# Mutating a minibinder against a PknH-like domain

The binder covers a surface of strands, loops and helical segments on a PknH-like extracellular domain-containing protein from Streptacidiphilus. Aromatic and aliphatic side chains lie there among charged and polar ones.

Target sequence: MRALRSSRAAKFAAVAAVALGLAAGATGTANAAGHTSPWLTGAQMPQASAFHWQTQGRPDGGFVGNGDFQWLFTCGPTGPLHALHVSAFAQQAFATKVHRVEGGQTLLRFSSAAKAKAALKVIESDYANCAQRIDRGPVDYDLHKHVHASVDRTAWIQQGIAYRLEIRNAAGRPGNIPDLPTDAQEFFVQRGNTISFVQIEGTNAHLDATAGSLNVLKTMAARLG

Starting minibinder, 80 residues: MIKLKIEGGKAYIEVTDPNDPSETETFEIGSADQVNLEKVEKVIERAKLIEKFYQKSKMSYYMYAGMVRRFILFTLYLYP

In silico complex, binder last:
């Protein structure tokens, strides 16, 4: 059995931003000389000194059609990504040699700045209620009754907000499911008609170094401008 | 294509690229005797919407497989 061919680094795989028309620019994978890319470098990703992130592949994405389904956020809405009125998205994967840790940046394009701003408000509301929603899950075979979530605001700026997320079982441990991401740092910045979403996540991972979160948000905002 | 596999007392999901059968990734969803296998089959059916979206887009297989993994694990363990 070749069941071990799973690649965690490949789970944020990338494809050409041209399909989305997102802030990677009309020129595709790289902006022309002298222009700032909306994509963070590995050194600008959260906890870069611990993880030494490297970009993996090129940005990947697609159009969000009517009724199309996506699940991007840990504390995402219960419905399709369409409920945030996203028009298109692109994602850049980042790889690290640290076992069970993955990183990525997603750009969400909206048809207007007003829709992007409204979507950020929905995201903030979802994240404010996420731990309660997880803790109140039904008691059944899904093991839900034995998990506890914490969702902490670690930084904010006018255009965005950063969170640290932790999921533990009743014994205070991340549990035994090796592919379930139990630790995350997640960052949202809106400028114009775009939301930038940065995530690092892992199973039983040391993602509690959040002192740099404000700088990550500021860098994300600067790159969208 | 998204399939349930039982091996060594554990339950896994296998995600095969409908455009390239040699591209397959597998992730663990729990112990075979603890997971609700009927619910897993229903969640797999719901995850096929992600496969339809993948086939209509220009996204890579690895992004598709990652979306399936997150949807299935979060539905089984975080959200009813």

All structures and outcomes here are computed predictions, not experimental measurements. Each round mutates the best design so far, called the template. Mutated positions always belong to the binder.

## Round 1: K5M, T26V, S60L

Loop residue Ser60 hydrogen-bonds to target Asp60, while strand residues Lys5 and Thr26 make no lasting contact. Do these mutations raise, lower or preserve binding?

Prediction: They lower it sharply, leaving no reliable pose. Leucine cannot make serine's side-chain hydrogen bond, a possible cause, although the strand mutations may contribute.

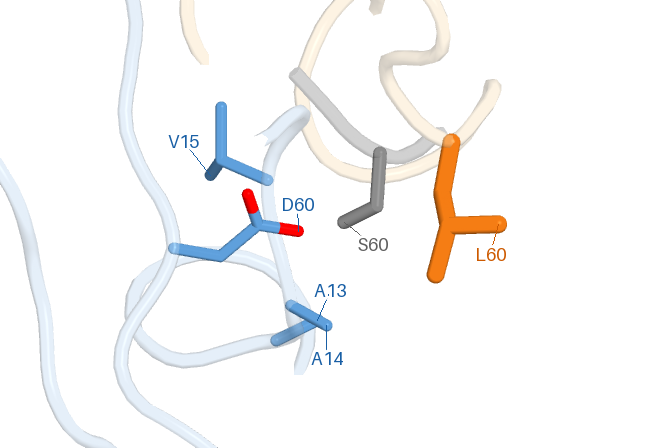
S60L with target Val15 and Asp60, showing the old side chain in gray, the new in orange and target residues in blue. Each close-up shows one of several predicted models, with close polar atoms joined by dashes; the text counts only contacts that most of the models share.

## Round 2: L49V

Leu49, in helix 1, rests against target Phe69. Is the L49V variant worse at binding than the template?

Prediction: No, it is about equivalent, and the template stays. The shorter valine loses that contact, and binder Phe53 leaves target Phe89, suggesting that neither contact contributes much.

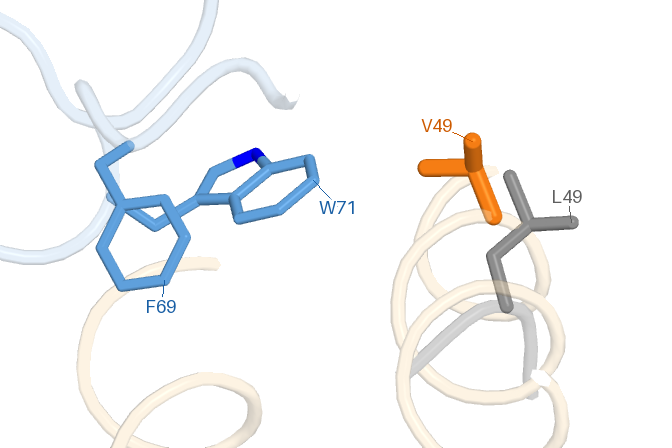
L49V with target Phe69 and Trp71.

## Round 3: R69L

Arg69, in helix 2, forms a salt bridge with target Glu102 and lies against the like-charged target Lys11. Would R69L make a stronger or weaker binder?

Prediction: Much weaker, with no dependable placement on the target. Losing the salt bridge probably outweighs any relief from repulsion.

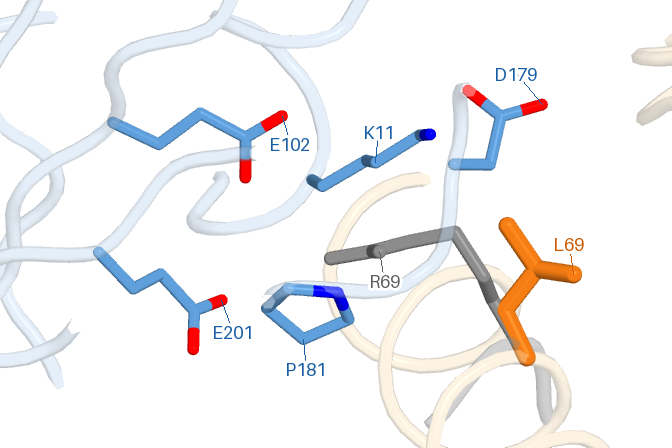
R69L, overlaid on the template's pose, with target Lys11 and Glu102.

## Round 4: K5L, L76V, L78N

Leu78, in helix 2, touches target Ile134 and Ile167; Lys5 and Leu76 have no steady partners there. Is binding raised, lowered or preserved?

Prediction: Greatly lowered, and the pose is uncertain. Polar asparagine probably suits the isoleucines poorly, though its effect is not isolated.

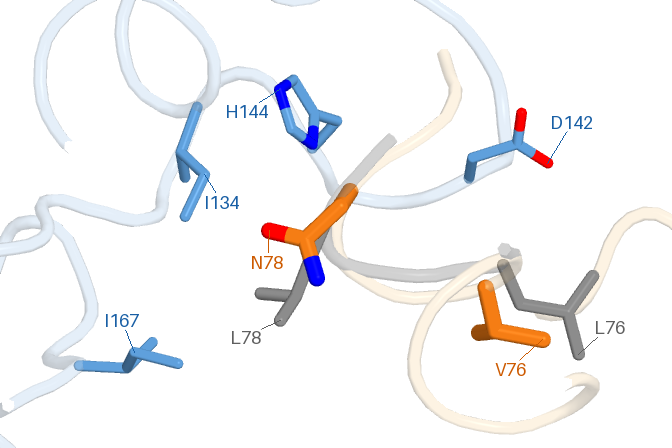
L78N and L76V, overlaid on the template's pose, with target Ile134 and Ile167.

## Round 5: K58T, F71L, F74T

In helix 2, Phe71 meets target Phe69 and Trp71, and Phe74 meets target Trp71, Thr74, Leu180 and Pro181. Loop residue Lys58 only grazes the target. Does this variant bind worse than the template?

Prediction: Yes, far worse, and no convincing complex forms. Removing both rings plausibly strips away much of the helix's nonpolar packing.

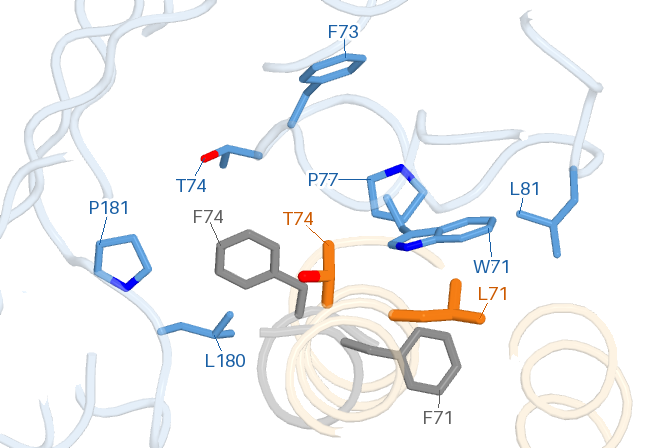
F74T and F71L with target Trp71, Leu180 and Pro181.

## Round 6: L73I

Leu73, in helix 2, lies against target Asp179 and Leu180. Would isoleucine give a stronger or weaker binder?

Prediction: Weaker. Ile73 keeps only the Leu180 contact. Isoleucine matches leucine in size but branches nearer the backbone, so shape or helix preference probably matters here.

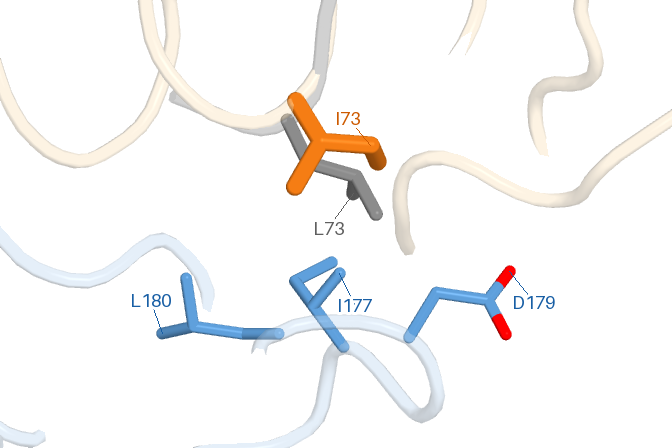
L73I with target Ile177, Asp179 and Leu180.

## Round 7: E28T, R70F, L78F

Arg70, in helix 2, pairs with target Glu201 and hydrogen-bonds to the backbone of target Leu72. Glu28, in strand 3, touches target Pro178, and Leu78 touches target Ile134 and Ile167. Does binding rise, fall or hold?

Prediction: It falls steeply, with no trustworthy pose. Phenylalanine cannot replace arginine's polar bonds, which is a likely cause, though the other mutations may share the blame.

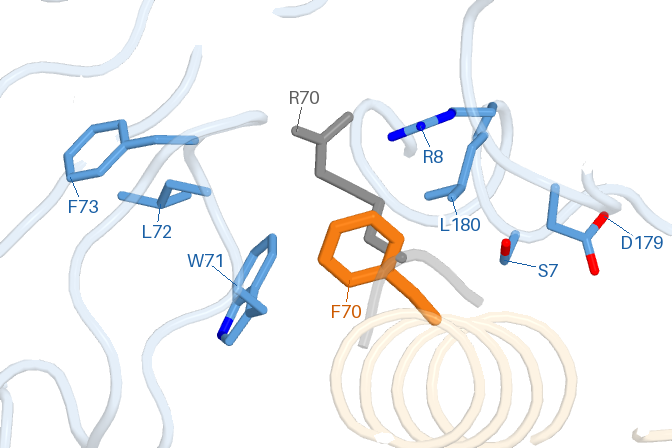
R70F with target Trp71, Leu72 and Phe73.

## Round 8: G66W

Gly66, in helix 2, has no side chain and no persistent target contact. Is the G66W variant worse at binding than the template?

Prediction: No, it is better, and it becomes the template. Trp66 lies across target Glu102, Gly103, Gly104, Gln199 and Glu201, hydrogen-bonding to Glu201. The target's glycines probably leave room for the broad ring, and replacing glycine may also steady the helix.

The binder shifts: its Tyr62 gains contacts with target Gln56, Ala93 and Glu102, while its Ser60 and Met63 release target Asp60.

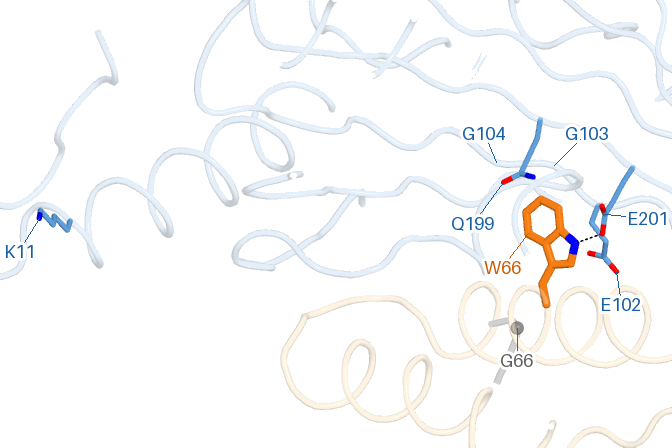
G66W with target Glu102, Gly103, Gly104, Gln199 and Glu201.

## Round 9: Q34H, R69L, Y79D

Arg69 now bonds to target Glu102 and the backbone of target Asp179. In the loops, Tyr79 touches target Ile134 and hydrogen-bonds to the backbone of target Thr74, while Gln34 brushes target Tyr141. Would you call this variant stronger or weaker?

Prediction: Much weaker, without a credible pose. R69L was already damaging alone and may explain this, so the result says little about the other positions.

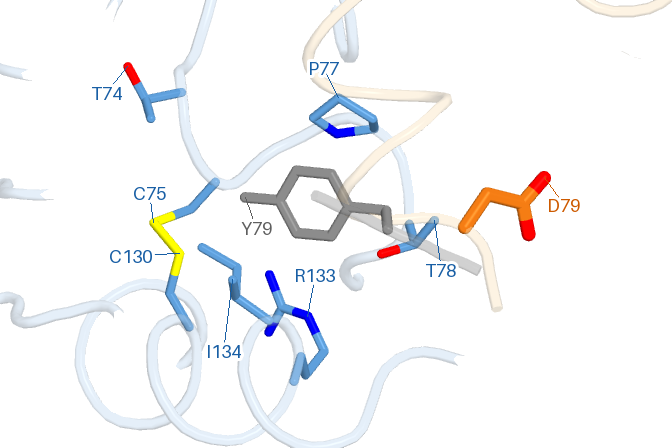
Y79D, overlaid on the template's pose, with target Thr74, Pro77 and Ile134.

## Round 10: E28Q, F53K, M63F

Glu28 touches target Pro178 and makes a backbone hydrogen bond to target Asp179. Phe53, in helix 1, meets target Phe89; Met63, in helix 2, meets target Gln91 and Ala93. Do these mutations raise, lower or preserve binding?

Prediction: They raise it, and all three join G66W in the template. Gln28 keeps the old contacts. Lys53 forms a salt bridge with target Asp68, and binder Ile50, Lys53, Tyr54 and Phe63 gather around the target's own Phe63. Binder Glu25 pairs with target Arg100, while binder Met59 and Tyr62 lose some contacts. The charge pairs and aromatic cluster plausibly both help, but no single mutation can take the credit.

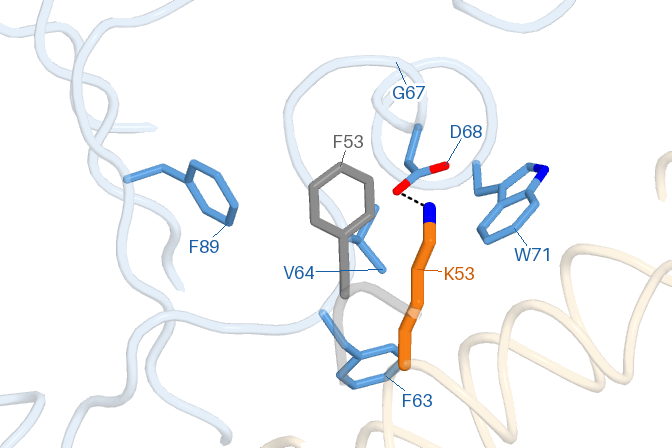
F53K with target Phe63, Asp68 and Phe89.

## Round 11: Y77H

Tyr77, in helix 2, touches target Leu143 and Ile177 and makes a backbone hydrogen bond to target His144. Does Y77H bind worse than the template?

Prediction: No, it is comparable, and the template keeps tyrosine. His77 touches target Tyr141 and Ile177, so this site seems to accept either ring.

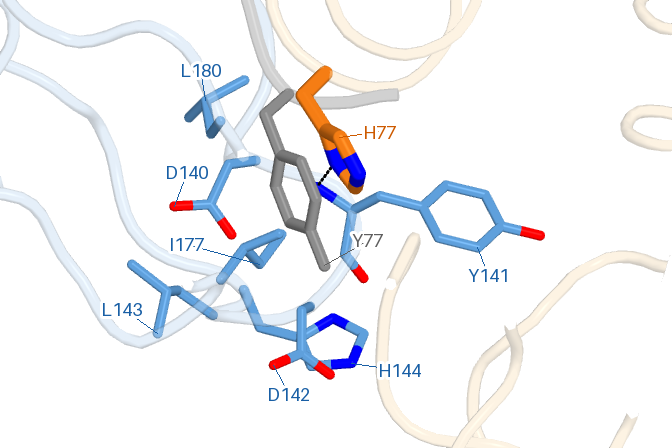
Y77H with target Tyr141, Leu143, His144 and Ile177.

## Round 12: Q28E, W66F, R69K

Gln28 contacts target Pro178 and Asp179. Trp66 covers the patch around target Gly103 and bonds to target Glu201, while Arg69 engages target Arg100, Glu102 and Asp179. Do these conservative mutations make a stronger or weaker binder?

Prediction: Much weaker. The binder moves, and its strand 3 loses target Arg100, although Glu28 retains its partners. Phe66 only skims the surface, and Lys69 keeps the salt bridge but not the hydrogen bond to the Asp179 backbone. Size and hydrogen bonding therefore seem to matter beyond aromaticity or charge.

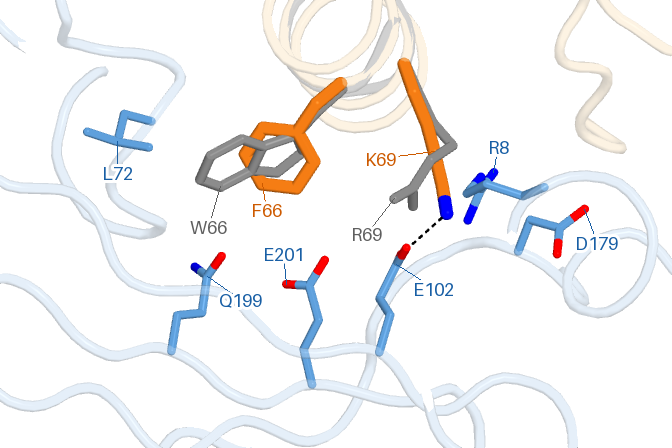
W66F and R69K, with the template overlaid on the new pose, beside target Glu102, Asp179 and Glu201.

## Round 13: I50V, S57G, F63L

Ile50, in helix 1, touches target Phe63 and Trp71, and loop residue Ser57 makes only glancing contact. Binder Phe63 meets target Phe63, Gln91 and Ala93. Is binding raised, lowered or preserved?

Prediction: Lowered. In a shifted pose, Val50 meets target Phe69, and Leu63 meets target Asp60 and Phe89. Together, the smaller side chains probably loosen the cluster around target Phe63.

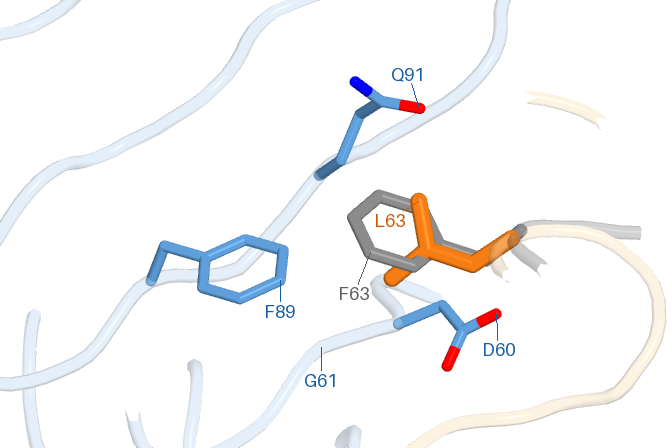
F63L, with the template overlaid on the new pose, beside target Asp60, Phe89 and Gln91.

## Round 14: F63I, L73A, Y79W

Binder Phe63 sits against target Phe63, Gln91 and Ala93, Leu73 against target Asp179 and Leu180, and Tyr79 against target Thr74, Pro77 and Ile134. Is this variant a worse binder than the template?

Prediction: Yes, far worse, and the pose changes. Ile63 retains only Gln91, and Ala73 hardly reaches Leu180. Trp79 keeps the hydrogen bond to the Thr74 backbone and touches target Cys75, Arg133 and Ile134, so the two shortened side chains are the likelier causes.

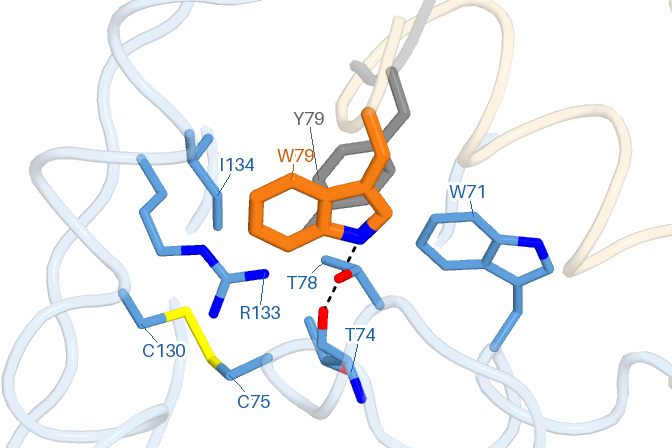
Y79W with target Thr74, Cys75, Arg133 and Ile134.

## Round 15: Q28E, Q34I, L73Q

Gln28 and Leu73 contact the target loop from Pro178 to Leu180, and Gln34 touches target Leu143. Would the result be a stronger or weaker binder?

Prediction: Much weaker, with no well-defined pose. Polar glutamine may spoil the packing at position 73, in line with the earlier losses on replacing that leucine, but it is not tested alone.

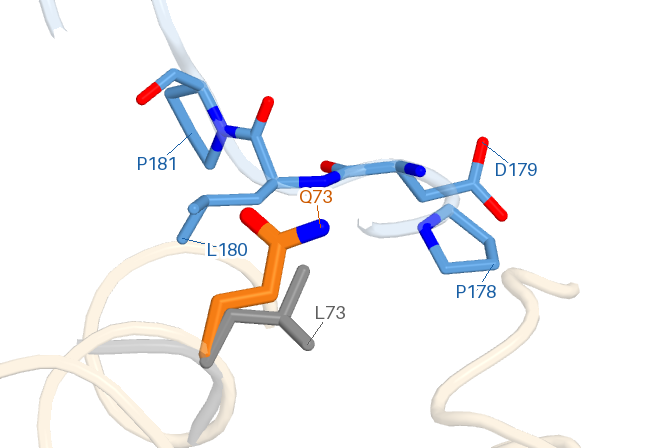
L73Q, overlaid on the template's pose, with target Asp179 and Leu180.

## Round 16: F74I

Phe74 nestles against target Thr74, Leu180 and Pro181. Does F74I raise, lower or preserve binding?

Prediction: It lowers it greatly. Ile74 reaches only Pro181, and binder Lys53 loses its salt bridge. New contacts by binder Tyr77 and Leu78 do not compensate. The site probably needs the ring's reach as well as its hydrophobicity.

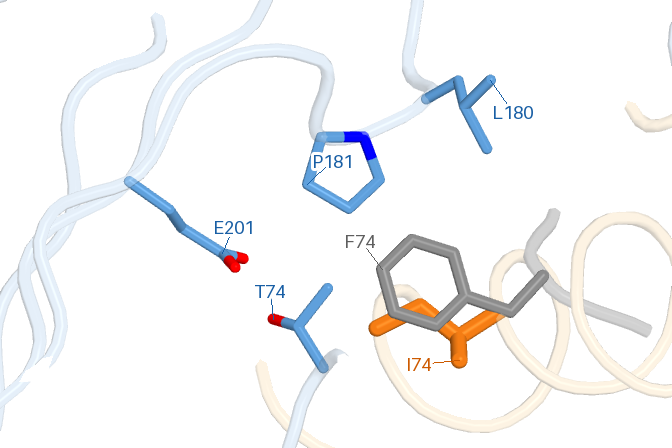
F74I with target Thr74, Leu180 and Pro181.

## Round 17: K53R, K58Q, R69Y

Lys53 pairs with target Asp68 and Arg69 with target Glu102, while Lys58 makes a backbone hydrogen bond to target Asp60. Does this variant bind worse than the template?

Prediction: Yes, far worse. The binder repositions, with Arg53 touching target Gly65 and Gln58 making little contact. Tyr69 still hydrogen-bonds to the backbone of target Asp179, but both salt bridges are gone, which probably explains much of the drop.

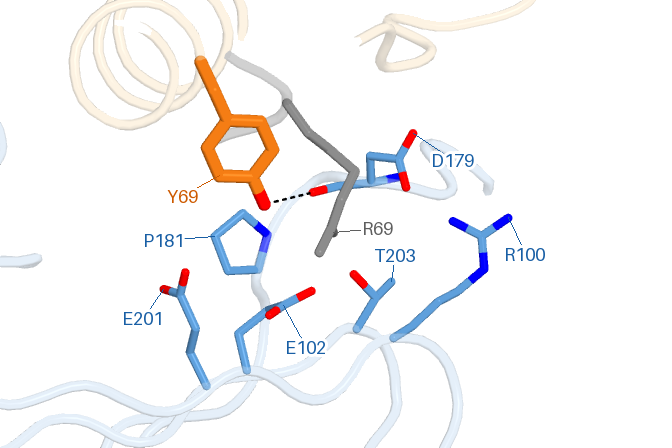
R69Y with target Arg100, Glu102 and Asp179.

## Round 18: K53D

Lys53 lies against target Phe63 and forms its salt bridge with target Asp68. Would K53D make a stronger or weaker binder?

Prediction: Weaker, so lysine stays. Asp53 hydrogen-bonds to the backbone of target Asn66 and Gly67 and touches target Phe69, while binder Ile50 and Tyr54 lose target Phe63. Reversing the charge removes the salt bridge and probably unsettles the neighbouring cluster.

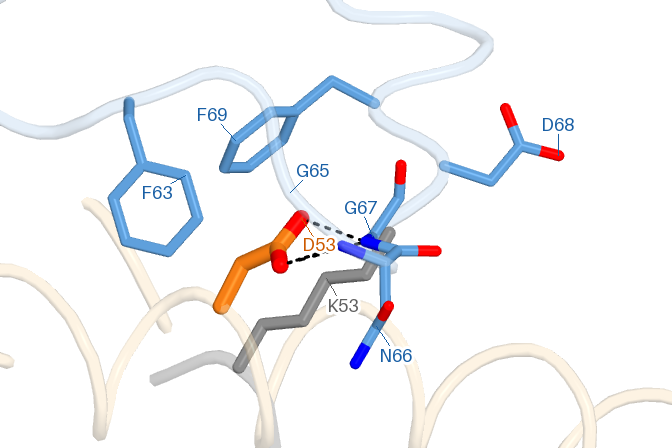
K53D with target Phe63, Asn66, Gly67 and Asp68.

## The resulting design

The best design comes from round 10 and carries E28Q, F53K, M63F and G66W. It is predicted to bind far better than the start, with a confidently modelled interface.

Final sequence: MIKLKIEGGKAYIEVTDPNDPSETETFQIGSADQVNLEKVEKVIERAKLIEKKYQKSKMSYYFYAWMVRRFILFTLYLYP

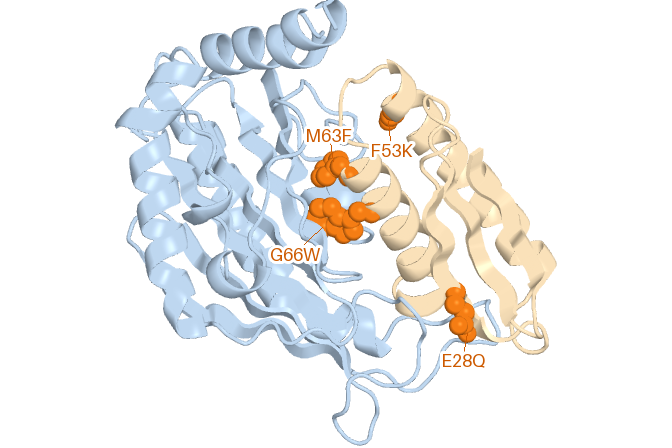
The whole final complex, with the target pale blue, the binder pale orange and side chains that differ from the start as orange spheres.

## What this target wants

The predictions favor an interface carried by the binder's helix 2. Single mutations give the clearest evidence: tryptophan at 66 to cover target Gly103 and bond to target Glu201, arginine at 69 to pair with target Glu102, leucine at 73 against target Asp179 and Leu180, and phenylalanine at 74 against target Thr74, Leu180 and Pro181.

With less certainty, because the mutations came in groups, they favor arginine at 70 near target Glu186 and Glu201, a nonpolar leucine at 78, and a cluster of binder Ile50, Lys53 and Phe63 around target Phe63, with the lysine reaching target Asp68. Valine at 49 and histidine at 77 appear tolerated but bring no gain.

The predictions argue against shrinking the rings at 63, 66 and 74, replacing Arg69 or Arg70, or putting an acid at 53. Even a swap as mild as L73I is expected to cost binding, so side chains should match this surface in shape as well as chemistry.